Side-chain changes in a nanobody designed against a Bacteroidota pyrophosphokinase

The target was 2-amino-4-hydroxy-6-hydroxymethyldihydropteridine pyrophosphokinase from Bacteroidota, an enzyme of folate biosynthesis. The site spanned a helix, neighbouring strands and their flanking loops. All structures and effects on binding were computed by structure prediction, and none was measured.

Target sequence: MTPENIRYTLGLGSNMHPRRSTLNEAIGLIESHCGEVTALSHRYISEPWGFEADSWFINQNITLCSPLPPLELLGQLQAIEHALGRRRNPSAQGYASRPIDIDILLAEERRMIHPRLHIPHPHLPERRFILLPLIDLYPEGIHPTLGLPYAQLLAQCPDTGKCERL

Starting nanobody: QVQLVESGGGLVQAGGSLRLSCAASGFTLSDSFVWWYRQAPGKEREWVAAINSSKGRTWYADSVKGRFTISRDNAKNTVYLQMNSLKPEDTAVYYCNVDADVEDDDSEDYWGQGTQVTVSA

Backbone model:
């Protein structure tokens, strides 16, 4: 049996300065431990909603070609978040402000519903900071389970927060 | 202190080529991501090419894919952007940046002077 690569789409976000540098570090670590990063969206600045936000988020989606199954990939991504978070040492108060968030948004056309991982990501149709960079990667893309173009999901998206391309 | 200097811009006719340079001083590019951005008049700044210099891995925006090539010369501590098949819509000020550890990465002070590329019809 030969290992088979899966094309993932990941969402990255950082709201603790230095945000752009933290995204760069995350991409580098993903390539070192998870597989080949094959495409990058544009980056977007988006308005935070919670208390304790130090700054706006910078968000970016990427595609990753990886031999890791989804739950193993999740474990590696969580380890990367932890390693980057450890440099800040804000663990006691860090809910609203973390150096990096890394989410699995898609795994090709696959569907997975698991206590620790839902694919497609359940908030994908509800967040402009996910949809805008997703359309950069897949301008003609169709949501695997909803069957709607991402452009249509964006047009009907209930999220009114500011989200602008950098 | 870290410094990046863009050069190589100019006026060129559509279909022509230019090679931009991004020379670093005060640090070694081999450990850095280097990004080329551009900003056209009245438009927001956008990235167009990136390289992870430690591995030579490259990425491009769809608008320039197949026409632009980012590369590095570690001996000269320089990154290049080769721009071929230029179009009038490529007219912009071009910037390079490593997104170094700065506290305010959305300030206009974050960006240098850039290098102007003008593509005539």
């Amino acid at each position: 049996m030969t290992p088979e690569n899966i094309r993932y789409t990941l969402g990255l976000g950082s709201n603790m300065h230095p945000r752009r540098s933290t995204l760069n570090e995350a991409i580098g670590l993903i390539e070192s431990h998870c597989g080949e990063v094959t495409a990058l969206s544009h980056r977007y600045i988006s308005e935070p909603w919670g208390f304790e936000a130090d700054s706006w988020f910078i968000n970016q989606n990427i595609t990753l070609c990886s031999p890791l199954p989804p739950l193993e990939l999740l474990g590696q991504l969580q380890a990367i978040e932890h390693a980057l978070g450890r440099r800040r040492n804000p663990s006691a108060q860090g809910y609203a402000s973390r150096p990096i968030d890394i989410d699995i948004l898609l795994a090709e056309e696959r569907r997975m519903i698991h206590p620790r991982l839902h694919i497609p990501h359940p908030h994908l149709p509800e967040r402009r900071f996910i949809l805008l960079p997703l359309i950069d990667l897949y301008p003609e893309g169709i949501h695997p389970t909803l069957g709607l173009p991402y452009a249509q999901l964006l047009a009907q998206c209930p999220d009114t927060g500011k989200c602008e391309r950098l | 202190q870290v410094q990046l200097v863009e050069s190589g811009g100019g006026l060129v006719q559509a279909g022509g080529s230019l090679r931009l340079s991004c020379a670093a001083s005060g640090f070694t590019l081999s450990d850095s991501f280097v990004w080329w951005y551009r900003q056209a008049p009245g438009k927001e700044r956008e990235w167009v090419a990136a390289i992870n210099s430690s591995k030579g891995r490259t990425w491009y925006a769809d608008s320039v894919k197949g026409r632009f090539t980012i590369s590095r010369d570690n001996a000269k501590n320089t990154v290049y952007l080769q721009m071929n098949s230029l179009k009038p819509e490529d007219t912009a000020v071009y910037y390079c940046n490593v997104d170094a550890d700065v506290e305010d990465d959305d300030s206009e002070d974050y960006w240098g002077q850039g290098t102007q590329v003008t593509v005539s019809a």

Residues were numbered sequentially along each chain, without an antibody numbering scheme. Each step was made on the best design so far, called the reference, and compared with it.

Following the change of Phe33 to Trp in CDR1, predicted binding was enhanced. Both rings lay against target Asn24 and Ile27, so the larger indole probably covered this helix surface more fully. Binder Asp105 also gained contacts with target His17 and Pro18, while packing on target Arg20 diminished. This variant became the reference.

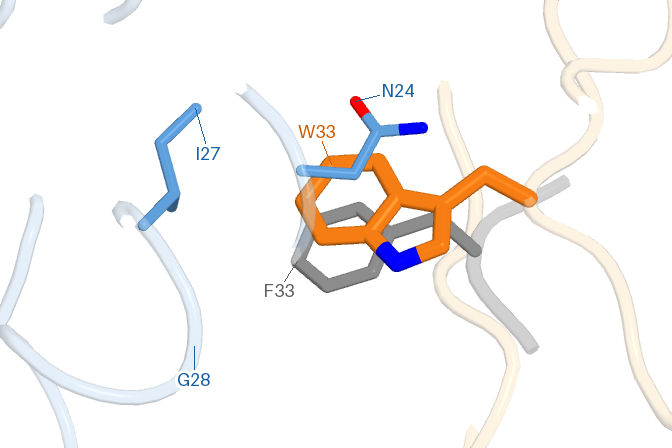
Phe33 to Trp beside target Asn24, Ile27 and Gly28, with old side chains gray, new ones orange and target residues blue. Each close-up shows one of several predicted models, with close polar atoms joined by dashes; the text counts only contacts that most of the models share.

In the Ser107 to Asp variant, modelled recognition was essentially intact. This CDR3 serine had no steady contact, and the aspartate only grazed target Arg20, while binder Asp105 lost its contacts with target His17, Pro18 and the Arg19 backbone. The reference was retained.

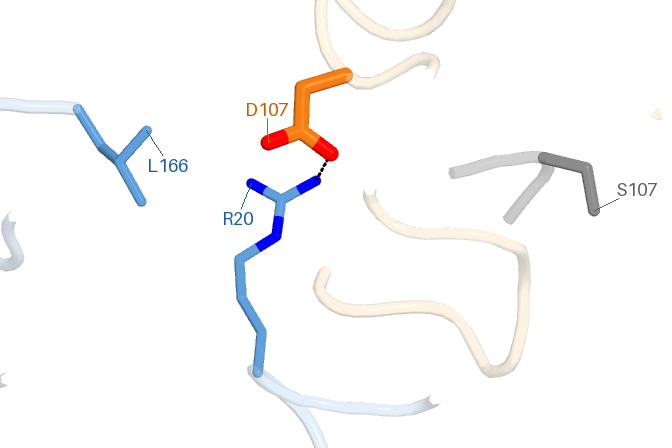
Ser107 to Asp, superposed near target Arg20 and Leu166.

For Trp33 to Asp, the computed effect was a large decrease in binding, with no reliable complex. A small charged group was presumably a poor substitute for the ring covering target Asn24 and Ile27. The change was discarded.

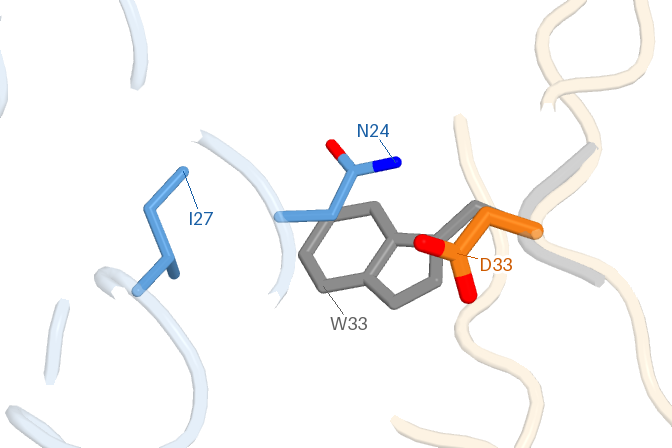
Trp33 to Asp on the reference pose, beside target Asn24 and Ile27.

Where Trp33 to Phe was combined with Asp99 to Glu and Glu103 to Asp in CDR3, predicted affinity fell sharply, and the binder could not be placed with confidence. Asp99 had packed against target Arg20, hydrogen-bonded to Asn24 and formed a salt bridge with Arg43, whereas Glu103 had only brushed target His17. Position 99 thus had more to lose, but the changes were not separated.

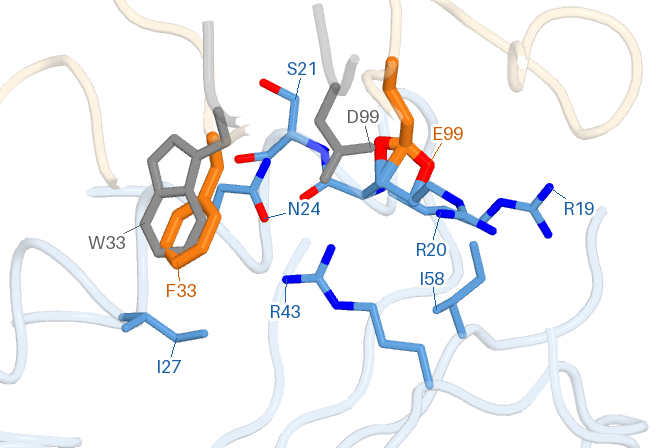
Asp99 to Glu and Trp33 to Phe near target Arg20, Asn24, Ile27 and Arg43.

The variant with Arg57 to Asn in CDR2 and Asp104 to Glu in CDR3 was predicted to bind far less tightly than the reference. Arg57 had formed salt bridges with target Glu31 and Glu36 and a hydrogen bond to the Val37 backbone; the shorter, neutral asparagine only hydrogen-bonded to Glu31. Position 104 skimmed target His17 in both forms, making lost charge pairing the likelier cause.

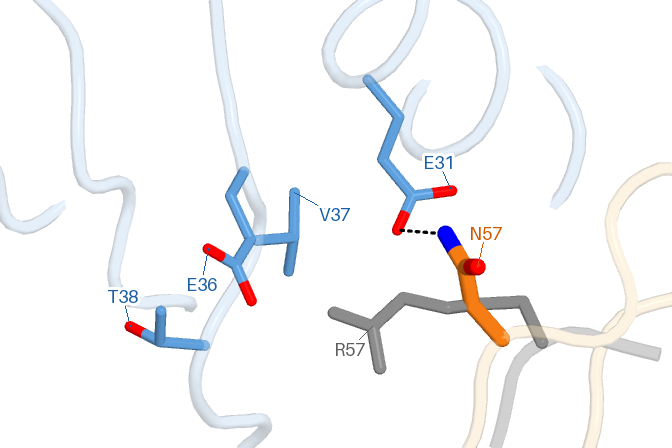
Arg57 to Asn beside target Glu31, Glu36 and Val37.

Following Trp33 to Gln and Ala100 to Thr, predicted binding was greatly reduced, and no dependable arrangement emerged. Ala100 had made only slight contact with target Ser21. Removal of the ring from target Asn24 and Ile27 may have sufficed, although the threonine could have contributed.

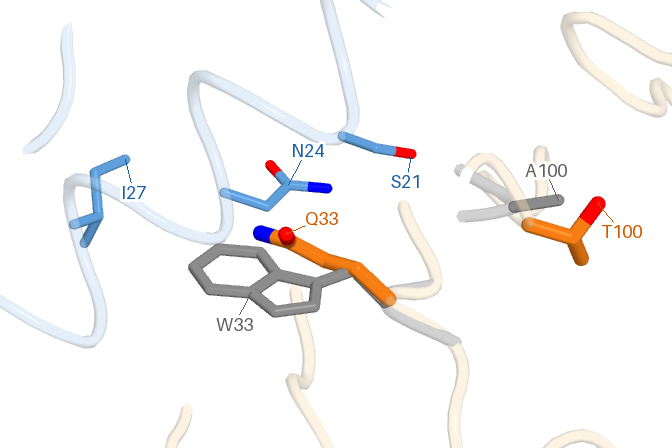
Trp33 to Gln and Ala100 to Thr on the reference pose, near target Ser21, Asn24 and Ile27.

In the variant with Trp33 to Phe and Asp99 to Glu, modelled recognition was much poorer, again without a reliable complex. This sequence differed from the starting design, which had formed a defined interface, only at position 99. Glutamate therefore appeared unsuitable despite its conserved charge, perhaps being too long to fit among target Arg20, Asn24 and Arg43.

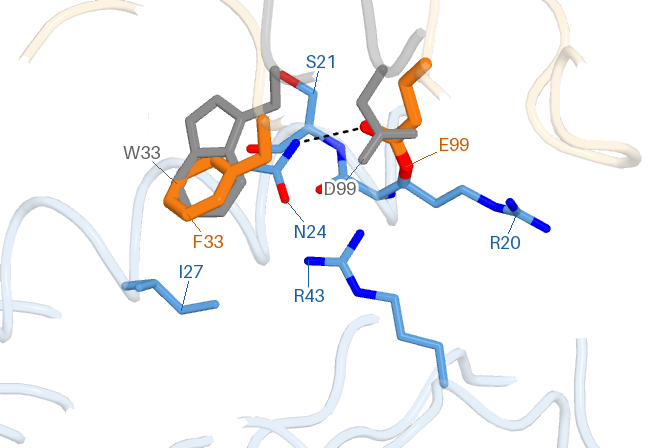
Asp99 to Glu and Trp33 to Phe near target Arg20, Ser21, Asn24, Ile27 and Arg43.

For Trp33 to Met with Asp99 to Glu and Glu103 to Asp, a large decrease in binding was computed. The binder's placement was too uncertain to assign new contacts. Both the ring on target Ile27 and the short acid at target Arg43 had been replaced, and either loss could have been responsible.

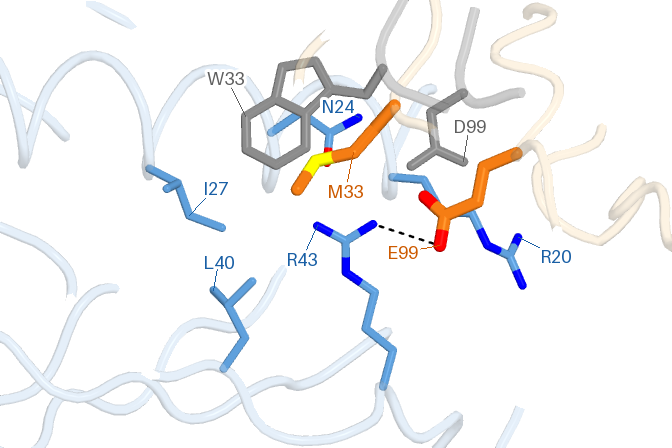
Asp99 to Glu and Trp33 to Met near target Arg20, Asn24, Ile27 and Arg43.

Where Glu103 to Tyr and Asp106 to Phe were made in CDR3, expected affinity slipped. The backbone of Tyr103 hydrogen-bonded to target Arg20, and Phe106 rested against target Leu166. These gains apparently did not repay the loss of the salt bridge from Asp106 to target Arg19 and of contacts from binder Asp105 to the same loop. The reference was retained.

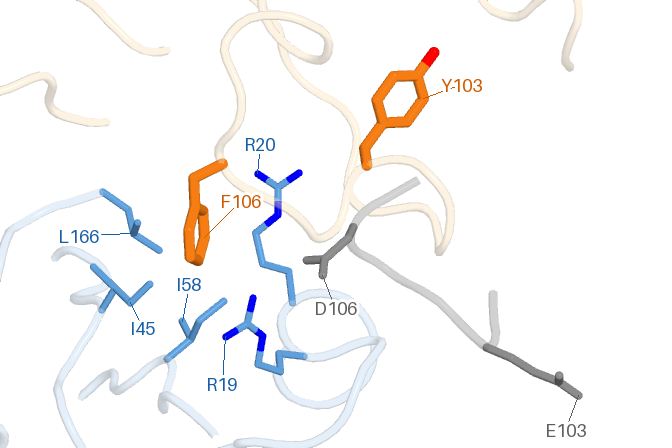
Asp106 to Phe and Glu103 to Tyr, superposed near target Arg19, Arg20 and Leu166.

The Trp33 to Met variant was predicted to bind far less tightly than the reference. Methionine still met target Asn24 but no longer packed against Ile27. This isolated change suggested that hydrophobicity alone was insufficient and that a broad ring was needed to span both residues.

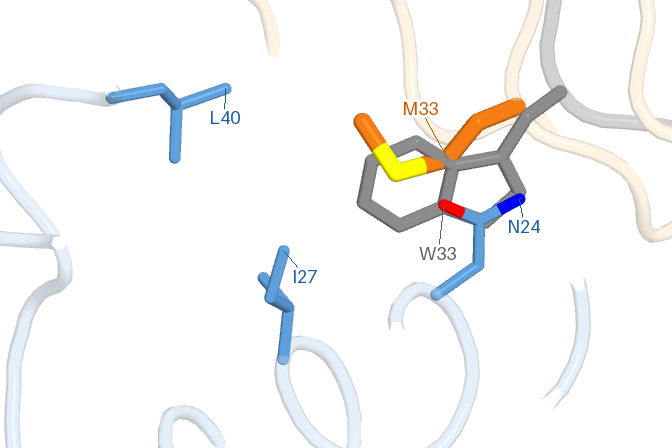
Trp33 to Met beside target Asn24, Ile27 and Leu40.

Following Asp101 to Leu and Asp109 to Ser in CDR3, predicted binding was enhanced. Leu101 gave up a salt bridge with target Arg88 and lightly touched Pro18 and Ser21, while Ser109 grazed target Arg20, where the aspartate had no steady contact. Binder Glu108 took over from Asp105 at target His17 and the Arg19 backbone. The benefit may have come from this rearrangement and could not be assigned to either change. Both were carried into the new reference.

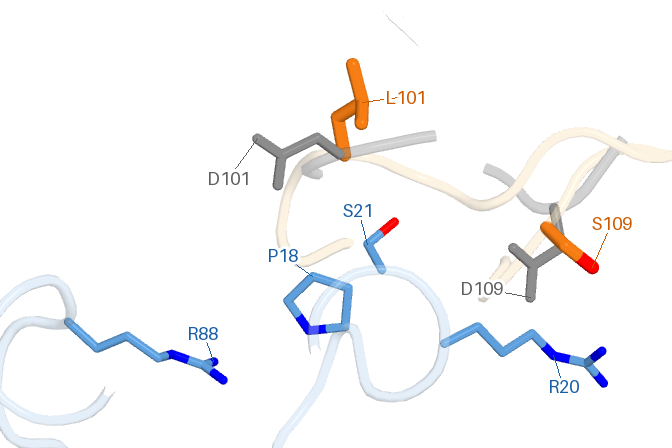
Asp101 to Leu and Asp109 to Ser near target Pro18, Arg20, Ser21 and Arg88.

In the variant with Trp35 to Ile, Ala100 to Ser and Ser109 to Glu, modelled recognition was much poorer, with no trustworthy complex. Trp35 in CDR1 had lain against target Leu40 and Arg43, a surface that isoleucine was probably too small to cover. However, the backbone hydrogen bond from Ala100 to target Ser21, or the light contact of Ser109 with Arg20, could also have been disturbed.

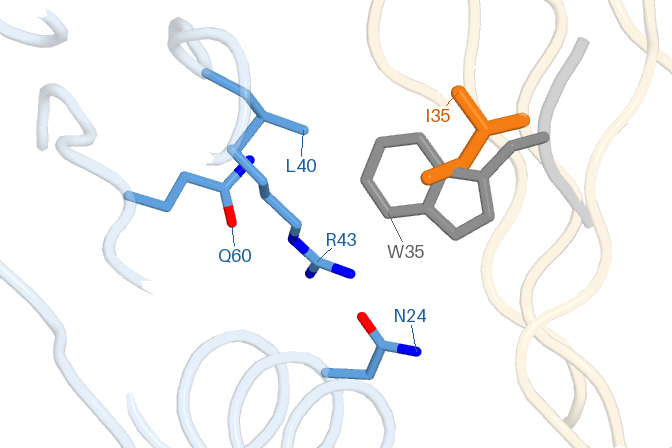
Trp35 to Ile near target Asn24, Leu40, Arg43 and Gln60.

For Val102 to Ile with Ser107 to Asp, computed binding was about the same. Ile102 lost the valine's faint contact with target Pro18. Asp107, unlike the serine, packed along target His17 to Arg19 and formed salt bridges and hydrogen bonds with Arg19 and Arg20, but binder Glu108 lost contacts there. One acid seemed simply to have replaced another, and the reference was retained.

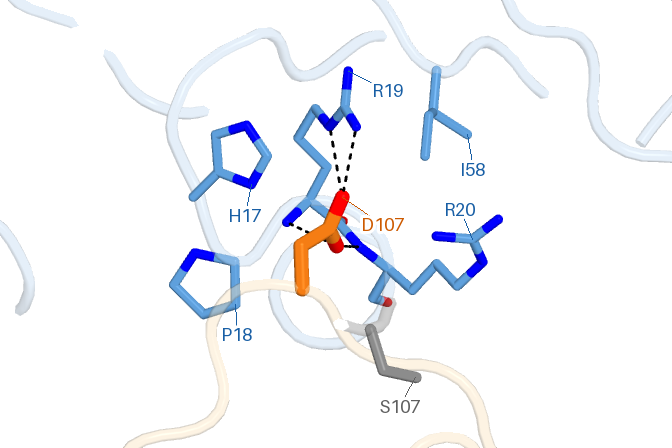
Ser107 to Asp, superposed near target His17, Pro18, Arg19 and Arg20.

Where Trp59 to Tyr in CDR2 was combined with Glu103 to Ile, predicted affinity dropped steeply. Tyrosine kept the packing on target Val37 and Leu40 and hydrogen-bonded to Glu31, but lost the contact with Ile27 and the hydrogen bond to the Val37 backbone, which the indole NH could supply. Ile103 only brushed target His17 and Pro18, and binder Glu108 also left His17. Either region could have accounted for the loss.

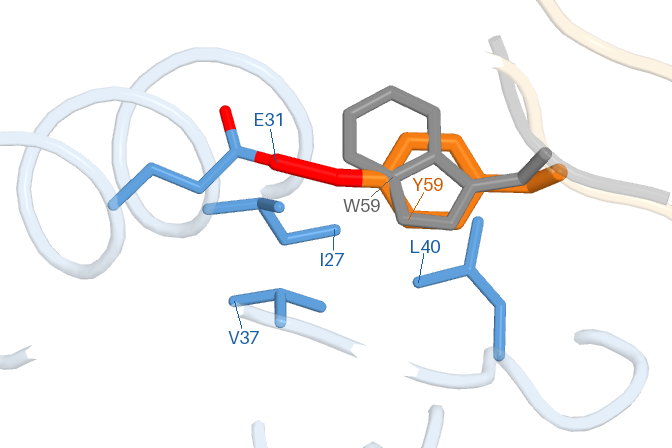
Trp59 to Tyr beside target Ile27, Glu31, Val37 and Leu40.

The variant with Glu103 to Val, Glu108 to Tyr and Ser109 to Gln was predicted to bind less tightly than the reference. Val103 and Tyr108 made no steady contact, whereas Glu103 had packed on target His17 and Glu108 had engaged His17 through Arg20. Gln109 settled against target Arg20, and binder Asp106 stepped in at His17 and Arg19, possibly limiting the damage.

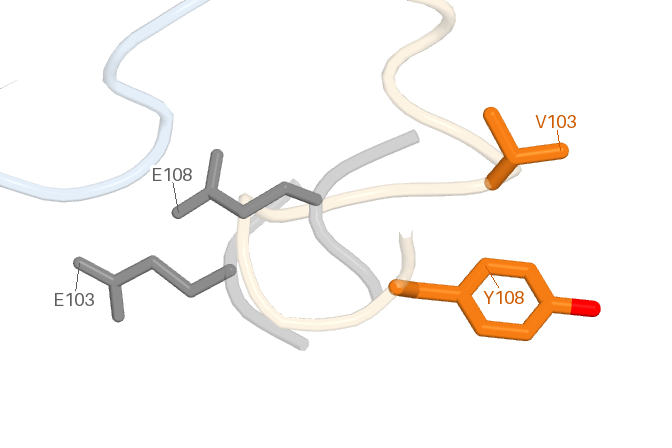
Glu108 to Tyr and Glu103 to Val, superposed, with no target residue close enough to be drawn.

Following Ser54 to Gly in CDR2, with Glu103 to Asp and Ser107 to Glu in CDR3, predicted binding was enhanced. Asp103 packed against target His17 as the glutamate had, and positions 54 and 107 had no steady contact before or after. The contacts did not explain the gain. All of these changes entered the new reference.

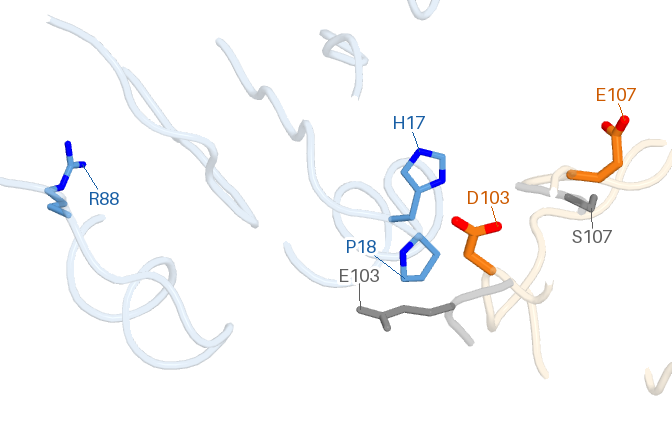
Glu103 to Asp and Ser107 to Glu near target His17, Pro18 and Arg88.

In the variant with Asp99 to Lys and Glu108 to Met, modelled recognition was much poorer, and no reliable complex formed. The acids had paired with target Arg43 and Arg19, respectively. Lysine probably brought charge repulsion, and methionine could not form a salt bridge.

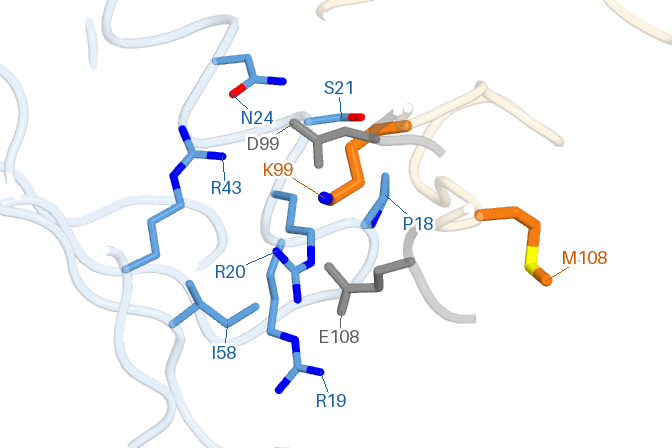
Glu108 to Met and Asp99 to Lys on the reference pose, near target Arg19, Arg20, Asn24 and Arg43.

For Asp99 to Gln with Asp103 to Ser, the computed effect was a large decrease in binding. Gln99 stayed against target Arg20 but lost the hydrogen bond to Asn24 and made only a hydrogen bond to Arg43 in place of the salt bridge. Ser103 left target His17 and grazed Pro18, and binder Glu108 lost its salt bridge to Arg19. The result was consistent with a need for both short length and negative charge at position 99, although Ser103 may have contributed.

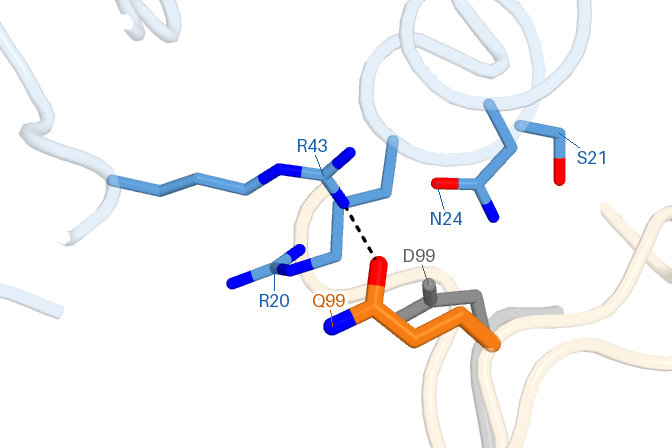
Asp99 to Gln near target Arg20, Ser21, Asn24 and Arg43.

The best design overall carried Phe33 to Trp, Ser54 to Gly, Asp101 to Leu, Glu103 to Asp, Ser107 to Glu and Asp109 to Ser. Its interface was modelled with confidence, and its predicted binding was far better than that of the starting nanobody.

Final sequence: QVQLVESGGGLVQAGGSLRLSCAASGFTLSDSWVWWYRQAPGKEREWVAAINSGKGRTWYADSVKGRFTISRDNAKNTVYLQMNSLKPEDTAVYYCNVDALVDDDDEESYWGQGTQVTVSA

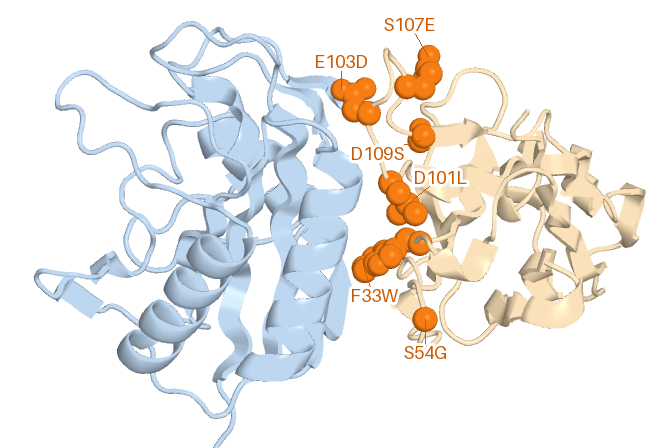
The final complex, with the target pale blue, the binder pale orange and side chains that differ from the start as orange spheres.

Overall, the predictions favored broad aromatic side chains over target Asn24, Ile27, Val37 and Leu40. The clearest case was binder position 33, where tryptophan surpassed phenylalanine, and methionine and aspartate fared far worse. Binder Trp35 and Trp59 also appeared worth keeping, although they were replaced only in combinations. Framework Trp47, never varied, covered target Leu40 and His42.

Around this core, the predictions favored matched charges: binder Arg57 against target Glu31 and Glu36, binder Asp99 against target Arg43, and a CDR3 acid, finally Glu108, against the target's His17 to Arg20 segment. Several CDR3 acids could occupy that last site, but substituting one for another brought no assured gain. The changes to avoid were those in the poorer variants: shrinking the tryptophans, removing the charge of Arg57, lengthening, neutralizing or reversing Asp99, and replacing the acid paired with target Arg19 by an uncharged residue.